# Fitting a minibinder to a bacterial nucleotidyltransferase domain

The target surface covered by this binder centred on a helix with exposed methionines and alanines, bordered by charged side chains, a neighbouring helix and several loops. It belonged to a bacterial nucleotidyltransferase domain-containing protein, and the sequence used may represent just one domain.

Target sequence: MANGWSRCCGSDWVVAELDLSQLCLDPRRLAMVQGILRRLLPRSEVWAYGSRITGLSHEASDLDLVARNPDDPNREQPGVAAARMAFMESGLPLRVDLRDWARLPDSFRREIQQGHVVLQIPGRRDDSGVFHVP

The binder was an 81-residue miniprotein that met this surface mainly through its N-terminal loop and its first two helices.

Starting binder sequence: QLPRYFRSREDIADALARLIIRARRRGDRRRMDMLKDVIRDLGREDGREEAADRFIRALASGRASDREIRALARELLIYHQ

Folding the sequences together gives this model.
């Protein structure tokens, strides 16, 4: 599977498998993070970056996340602030630093682009309003 | 596991106030800084930047009561109520 999204003959959906092997985060914490992101930012592309990707993390290191609007990365997304609050109330024993890509300076964006993992790609909403995720 | 709160703007306002009051009580400066950023983001999302600025200034004064924090959070998020 070489790309993130594609449509093939005879199928409406092809879902890319995400490679999370570089993300240093235990499976239970990862599942909680993914659950909050799917609940509150279902239409966002979310990247993880920082020390948990570079191998410089420790157990108490922040989890650095950025949410991106898949239609226009310069457009802010509703729900980022609420997701930040949900992480604060989640009971996770680490701090989650969630930012909106649209609000980042260019130098910070370039740094993140050089080292990140895609943690979530946006699903598609069908005509019935059902949100499909990869 | 994931709670179903945050289904209304009132839920968000209540959660914001609760988080701020807790962070102040604990002296958690890093959490307070993160919550000030949340206030700015919420204001920006709804075109309520002036209300967000008033909230942040009230927090910086160090004199805002818990009741005032709850009122400011409601003012930010419950625009016409």
């Amino acid at each position: 599977m070489a790309n993130g999204w594609s449509r093939c003959c005879g199928s409406d959906w092809v879902v890319a498998e995400l490679d999370l092997s570089q993300l240093c985060l235990d499976p239970r914490r990862l599942a909680m993070v993914q659950g909050i992101l799917r609940r509150l930012l279902p239409r966002s592309e979310v990247w993880a970056y920082g020390s948990r990707i570079t191998g410089l993390s420790h157990e108490a290191s922040d989890l650095d996340l950025v949410a991106r609007n898949p239609d226009d990365p310069n457009r802010e997304q509703p729900g980022v602030a609420a997701a930040r609050m949900a992480f604060m109330e989640s009971g996770l024993p680490l701090r989650v630093d969630l930012r909106d890509w649209a609000r980042l300076p260019d130098s910070f964006r370039r740094e993140i682009q050089q080292g990140h993992v895609v943690l979530q790609i946006p699903g598609r909403r069908d005509d019935s309003g059902v949100f499909h995720v990869p | 596991q994931l709670p179903r709160y945050f289904r209304s703007r009132e839920d968000i306002a209540d959660a914001l106030a609760r988080l701020i009051i807790r962070a102040r009580r604990r002296g958690d400066r890093r959490r307070m800084d993160m919550l000030k950023d949340v206030i700015r983001d919420l204001g920006r999302e709804d075109g309520r930047e002036e209300a967000a600025d008033r909230f942040i200034r009230a927090l910086a004064s160090g004199r805002a009561s818990d009741r005032e924090i709850r009122a400011l959070a409601r003012e930010l998020l419950i625009y016409h109520q």

All structures here were computed, and whether an edit helped or hurt binding was a prediction that no experiment checked. Each mutant was made from the running best, initially the starting design, and compared with it. Edits always refer to the binder.

## Around the target's methionine helix

The first mutant carried L35Y, in the binder's second helix, where Leu35 had rested against the target's Met88. The predicted effect was strongly negative. Tyrosine still reached Met88, and binder Glu45 found new contacts, but binder Leu19 lost the target's Met85 and Met88, and binder Phe6 lost the target's Ala82. The larger ring may have pried apart the neighbouring hydrophobic packing.

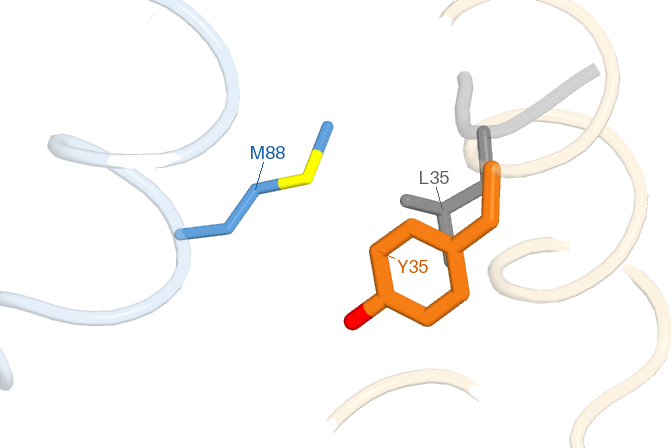
L35Y is shown beside target Met88, with the old side chain in gray, the new one in orange and the target in blue. In every panel, a dashed line is a polar contact in that particular model; the text follows the consensus of the predictions, so the two can differ.

Next came A15Y with D28Y. Ala15, in the first helix, had grazed the target's Met85 and Glu89, while Asp28, in a loop, had formed a salt bridge with target Arg95. The result was a large predicted loss. The binder could not be placed reliably, so there were no new contacts to interpret. Crowding at position 15 was one possibility, though either edit could have been responsible.

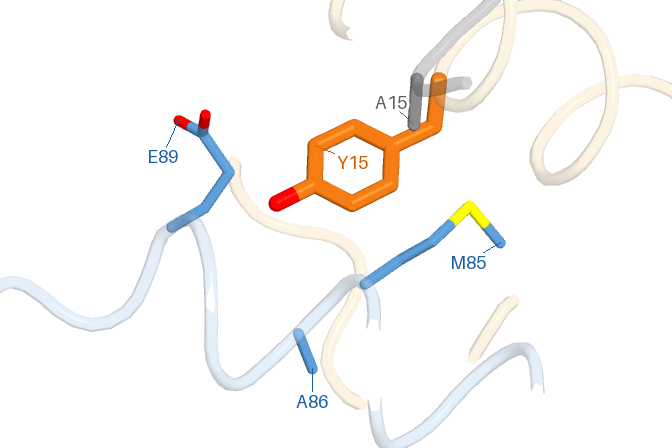
A15Y is shown with target Met85, Ala86 and Glu89.

F6W and L35F enlarged two hydrophobic residues. Phe6, in the N-terminal loop, had covered the target's Ala82, Met85 and Ala86, and Leu35 had met target Met88. This mutant came out behind in the prediction. Trp6 traded Ala82 for target Glu89 and made a backbone hydrogen bond to target Arg39. Phe35 kept Met88, but binder Arg31 lost it, and binder Leu19 again left Met85. The resemblance to L35Y suggested that a ring at position 35 disturbed its neighbours, although the tryptophan may have contributed.

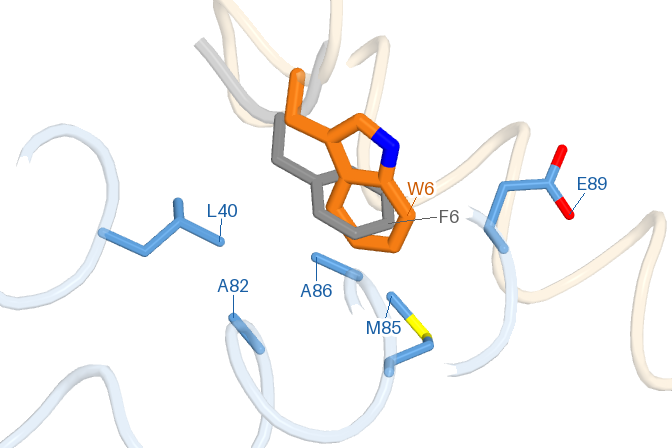
F6W is shown with target Leu40, Ala82, Met85, Ala86 and Glu89, with the old binder laid onto the new pose.

## The N-terminal loop and the binder's helices

Y5F removed a hydroxyl from the loop, and D37E lengthened an acidic side chain in the second helix. Tyr5 had only brushed the target's Ala86, and Asp37 had scarcely reached target Arg84. The pair was predicted to be beneficial and became the running best. Phe5 settled against the target's Ile36, Arg39, Leu40 and Ala86, while Glu37 formed a salt bridge with Arg84. A less polar ring plausibly suited that largely hydrophobic patch, and an extra methylene probably brought the acid within reach. Their contributions could not be separated.

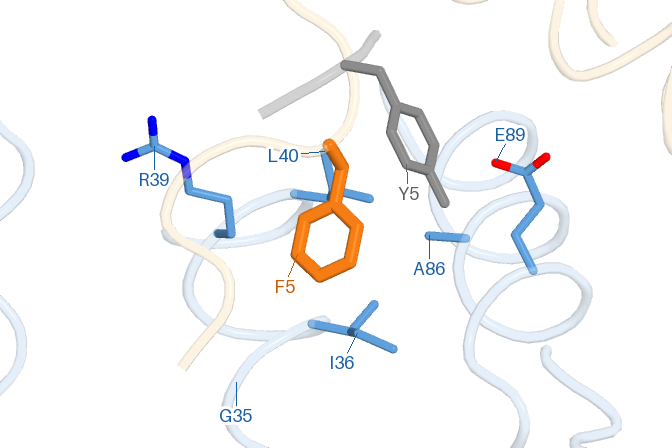
Y5F is shown among target Ile36, Arg39, Leu40 and Ala86.

With those edits carried forward, F6L was combined with M34Q. Phe6 now lay against the target's Leu40, Ala82, Met85 and Ala86, and Met34, in the second helix, against target Met88 and Arg95. The predicted effect was negative. Leu6 held no lasting contact, and Gln34 only skimmed target Arg84 and Met88. Both positions seemed to have given up packing with little in return.

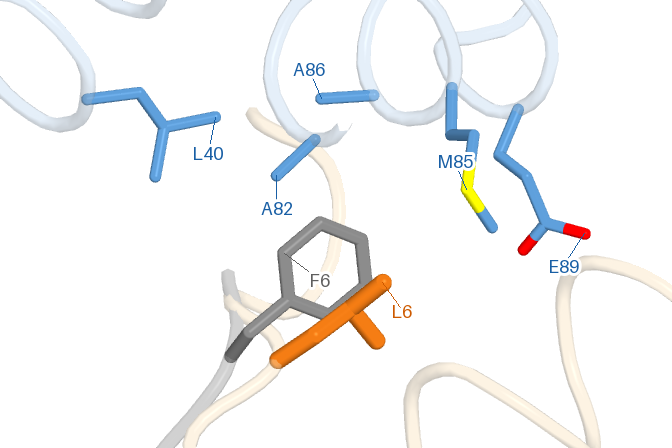
F6L is shown with target Leu40, Ala82, Met85, Ala86 and Glu89.

Another mutant joined P3F to R18Q. In the loop, Pro3 had made a backbone hydrogen bond to the target's Arg39, and in the first helix, Arg18 had paired with target Glu89. A predicted loss followed. Phe3 leaned on Arg39 in place of the hydrogen bond, and Gln18 lost touch with the target. Binder Arg22 took up a salt bridge with Glu89, apparently without making up for the missing polar interactions.

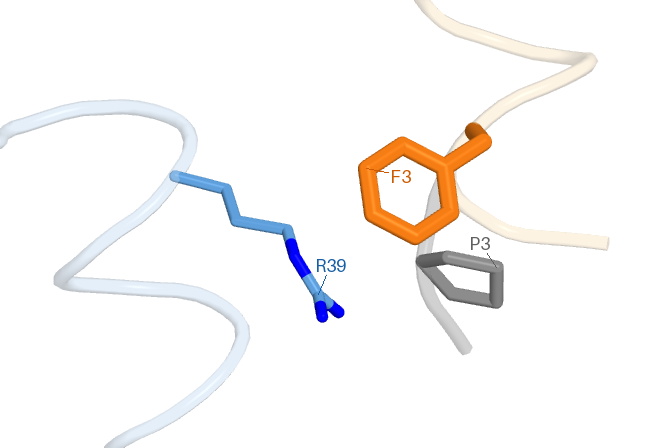
P3F is shown beside target Arg39, with the old binder laid onto the new pose.

A15W and L16Y put adjacent rings on the first helix, where Ala15 had lightly touched the target's Met85 and Glu89 and Leu16 had pressed against Met85. The mutant fell far behind in the prediction. No dependable bound arrangement emerged, leaving only the inference that this helix face lacked room for so much bulk.

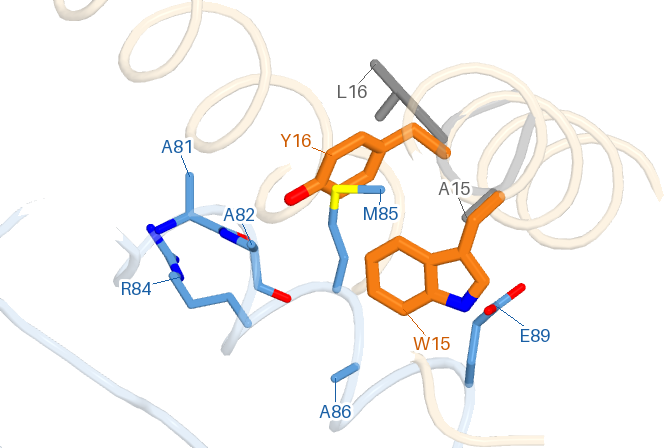
L16Y and A15W are shown near target Ala81, Ala82, Met85 and Glu89, with the mutant laid onto the earlier design's pose.

F6R and R44Y changed the loop and the second helix together. Phe6 had covered the target's Leu40, Ala82, Met85 and Ala86. Arg44 had formed a salt bridge with target Glu76 while lying against the like-charged target Arg103. These edits were predicted to be strongly deleterious. Arg6 found no stable partner, and binder Phe5 slipped off Ala86, although binder Arg7 paired with target Glu89. Tyr44 still touched Glu76 and Arg103 but could not form a salt bridge. Lost hydrophobic cover and lost charge pairing were both plausible costs.

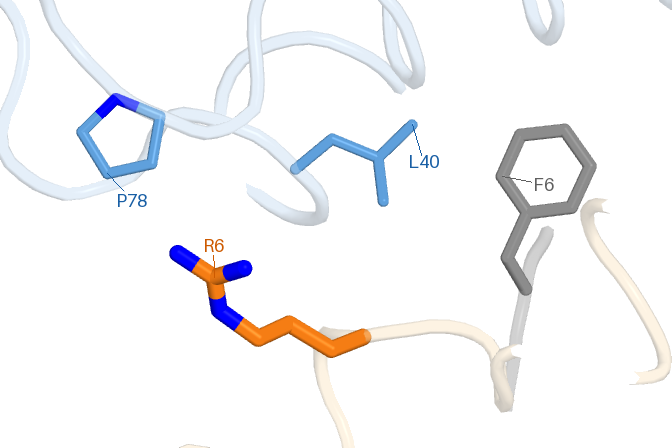
F6R is shown with target Leu40 and Pro78, with the old binder laid onto the new pose.

## The helix faces over Met85 and Met88 of the target

I12S and L16F replaced two first-helix residues, Ile12 and Leu16, that had both nestled against the target's Met85. The predicted loss was large, and the binder's position became uncertain. Serine would offer a methionine little nonpolar surface, and a rigid ring might not fit where leucine had, but no contacts were available to settle the matter.

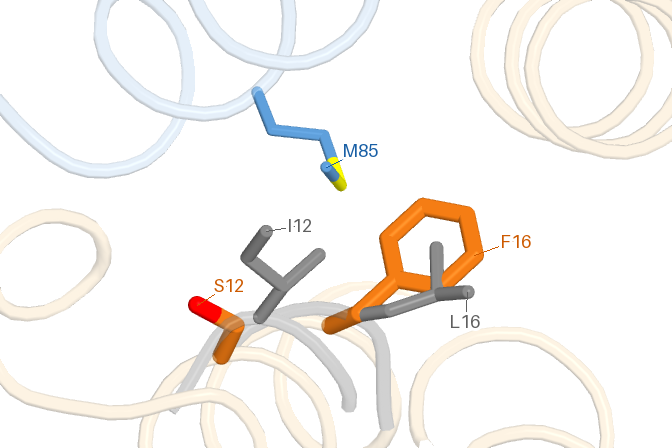
L16F and I12S are shown with target Met85.

L19K and V38F altered both helices. Leu19 had spanned the target's Met85, Met88 and Glu89, and Val38 had sat against target Arg84 and Met85. The predicted effect was strongly negative, with no trustworthy model of the complex. Burying a lysine's charge among methionines could have been costly, as could forcing a ring into a valine's space.

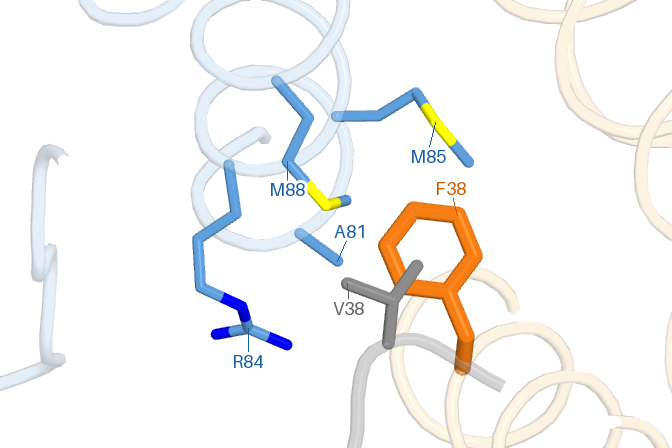
V38F is shown with target Ala81, Arg84, Met85 and Met88.

P3E was then paired with M34W. Pro3 had supplied the backbone hydrogen bond to the target's Arg39, and Met34 had touched target Met88 and Arg95. This mutant came out far behind in the prediction. Glu3 made no persistent contact, whereas Trp34 kept the methionine's partners and added target Val96 and Asp97. Losing the loop's hydrogen bond or accommodating the large ring may have hurt, but the contacts did not readily explain so large a loss.

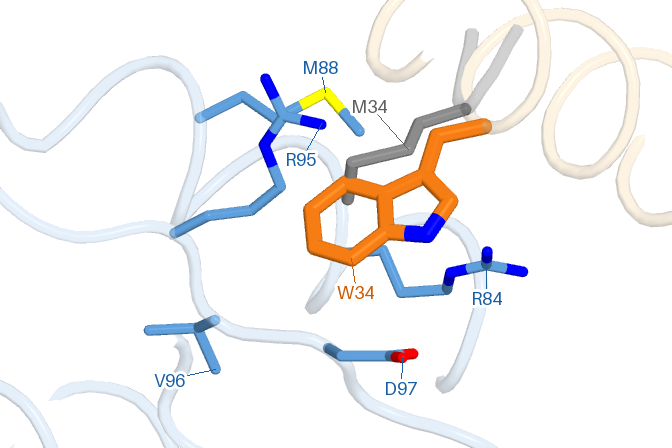
M34W is shown with target Arg84, Met88, Arg95, Val96 and Asp97.

E37L and V38Y changed neighbours in the second helix. Glu37 had made the salt bridge to the target's Arg84, and Val38 had fitted against target Arg84 and Met85. The combination was predicted to be highly deleterious. Its binding geometry was unresolved, as with the earlier mutant containing V38F. That pointed to limited room at position 38, though neither ring was tested alone and this mutant also removed a paired charge.

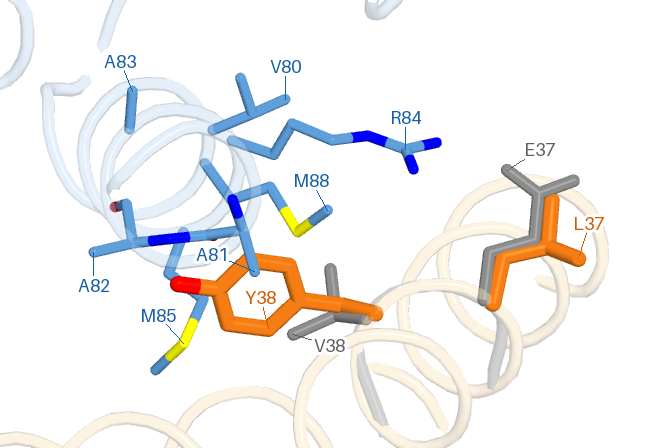
V38Y and E37L are shown near target Ala81, Arg84, Met85 and Met88, with the mutant laid onto the earlier design's pose.

A15L came alone, extending the alanine that had just reached the target's Met85 and Glu89. It was predicted to be neutral and was not kept. Leu15 made fuller contact with both, and binder Arg22 paired with Glu89. However, binder Phe5, Phe6 and Leu19 lost target Ala86, Met85 and Glu89, respectively. The position apparently tolerated a medium-sized side chain, with new packing offset by losses nearby.

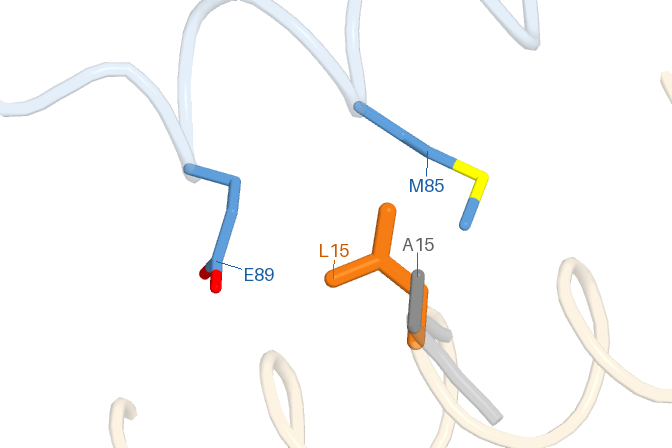
A15L is shown with target Met85 and Glu89.

## The binder's loops

R4P and F6Y both fell in the N-terminal loop. Arg4 had made glancing contact with the target's Arg39, and Phe6 had covered target Leu40, Ala82, Met85 and Ala86. The mutant came out ahead in the prediction and became the running best. Tyr6 retained all but Leu40 and added hydrogen bonds to target Glu89 and the backbone of Ala86. Pro4 had no regular partner, and binder Asp41 lost a salt bridge to target Arg103. The hydroxyl probably anchored the ring, while proline may have stiffened the loop or removed an unfavourable charge near Arg39. Neither edit could be credited alone.

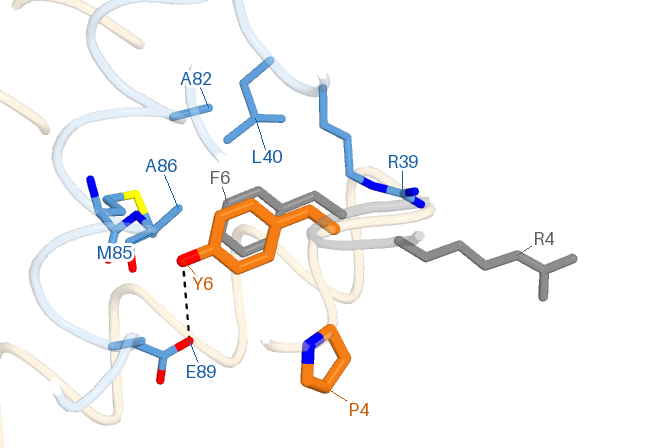
F6Y and R4P are shown with target Arg39, Leu40, Ala82, Met85, Ala86 and Glu89.

F5G and D28E were made on this new background, in which Phe5 lay against the target's Ile36 and Arg39 and Asp28 had no consistent target contact. The predicted effect was negative. Gly5 merely brushed target Arg39 and Leu40, and Glu28 remained unengaged, though binder Arg31 gained a hydrogen bond to the backbone of target Met88. Removing the ring and loosening the loop seemed the likelier cause.

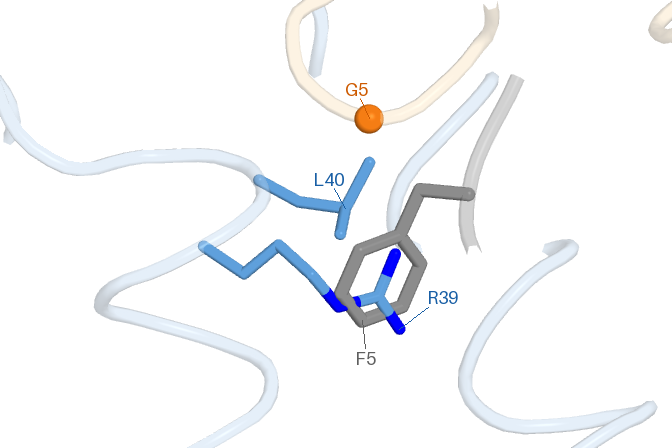
F5G is shown with target Arg39 and Leu40, with the old binder laid onto the new pose.

## The second helix and the target's arginines

M34D put a short acid in place of a methionine that, in the running best, rested on the target's Met88. It brought a predicted gain and was carried forward. Asp34 formed salt bridges with target Arg84 and Arg95, and binder Asp41 regained its bridge to target Arg103. Here the credit belonged to a single edit. Charge pairing apparently suited this site better than packing, consistent with the predicted losses for mutants carrying uncharged glutamine or tryptophan there.

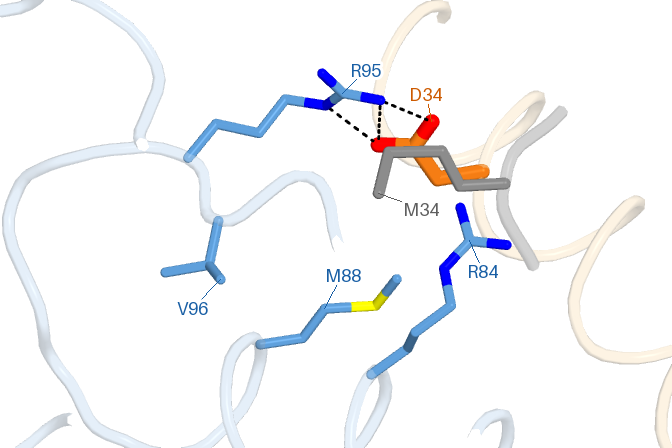
M34D is shown with target Arg84, Met88, Arg95 and Val96.

D41T removed the charge from a residue that had bridged the target's Arg84 and Arg103. The mutant came out about level in the prediction, so Asp41 stayed. Thr41 touched target Ala81, binder Glu45 gained a hydrogen bond to the backbone of target Gly79, and binder Glu37 lost its bridge to Arg84. The new contacts may have compensated, or these salt bridges may have added little once binder Asp34 also engaged Arg84.

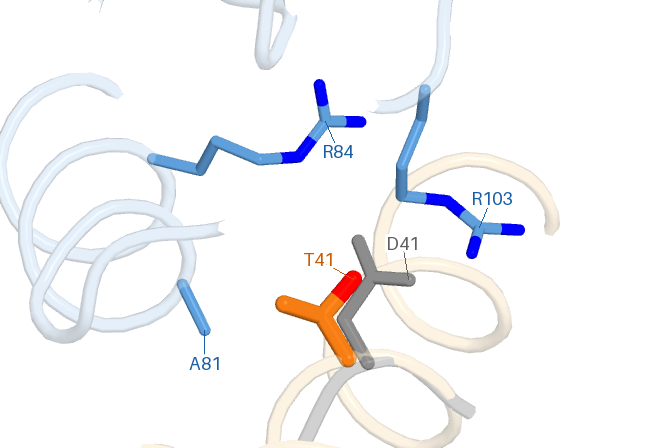
D41T is shown with target Ala81, Arg84 and Arg103.

R31F and R44W swapped two second-helix arginines for aromatics. Arg31 had lain along the target's Met88, and Arg44 had paired with target Glu76 beside target Arg103. The edits were predicted to be deleterious. Both rings kept those neighbours, but the Glu76 salt bridge disappeared, as did the one between binder Asp34 and target Arg84. Relieving the like-charge contact with Arg103 apparently did not repay the lost pairings.

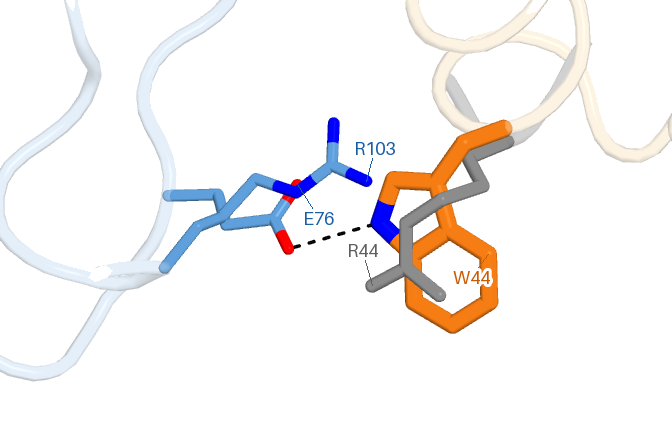
R44W is shown with target Glu76 and Arg103.

## The whole interface

The best design overall was the one produced by M34D, which also carried R4P, Y5F, F6Y and D37E. It came out far ahead of the starting design in the prediction, and its interface was modelled with confidence.

Final binder sequence: QLPPFYRSREDIADALARLIIRARRRGDRRRMDDLKEVIRDLGREDGREEAADRFIRALASGRASDREIRALARELLIYHQ

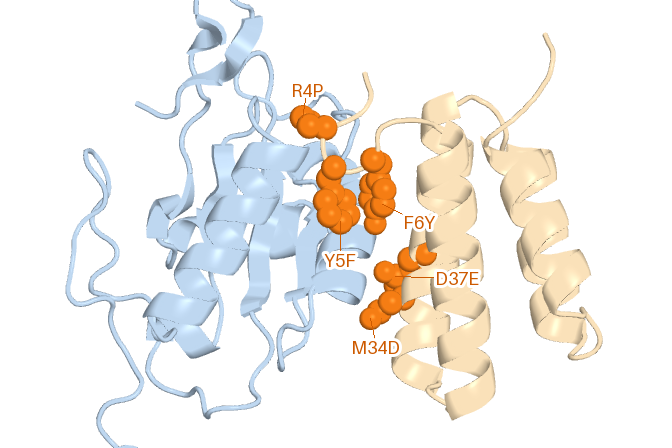
The final complex is shown with the target in pale blue, the binder in pale orange and the side chains that differ from the start as orange spheres.

The predictions favored a compact aliphatic centre, with binder Ile12, Leu16, Leu19, Leu35 and Val38 covering the target's Met85 and Met88. In the binder's loop, they favored phenylalanine at position 5, near target Leu40, and tyrosine at position 6, where it could both cover target Met85 and hydrogen-bond to target Glu89. Around the rim, they favored complementary charges: acids at binder positions 34 and 37 facing target Arg84, with Asp34 also reaching target Arg95, and arginines at binder positions 18 and 44 facing target Glu89 and Glu76. Binder position 15 tolerated leucine and position 41 threonine, with no predicted gain.

The changes to avoid, judging mostly from paired edits, were aromatic rings at binder positions 15, 16, 35 and 38, polar or charged residues in the aliphatic centre, removal of the loop's aromatic rings, and replacement of the rim's paired charges with bulky hydrophobic side chains.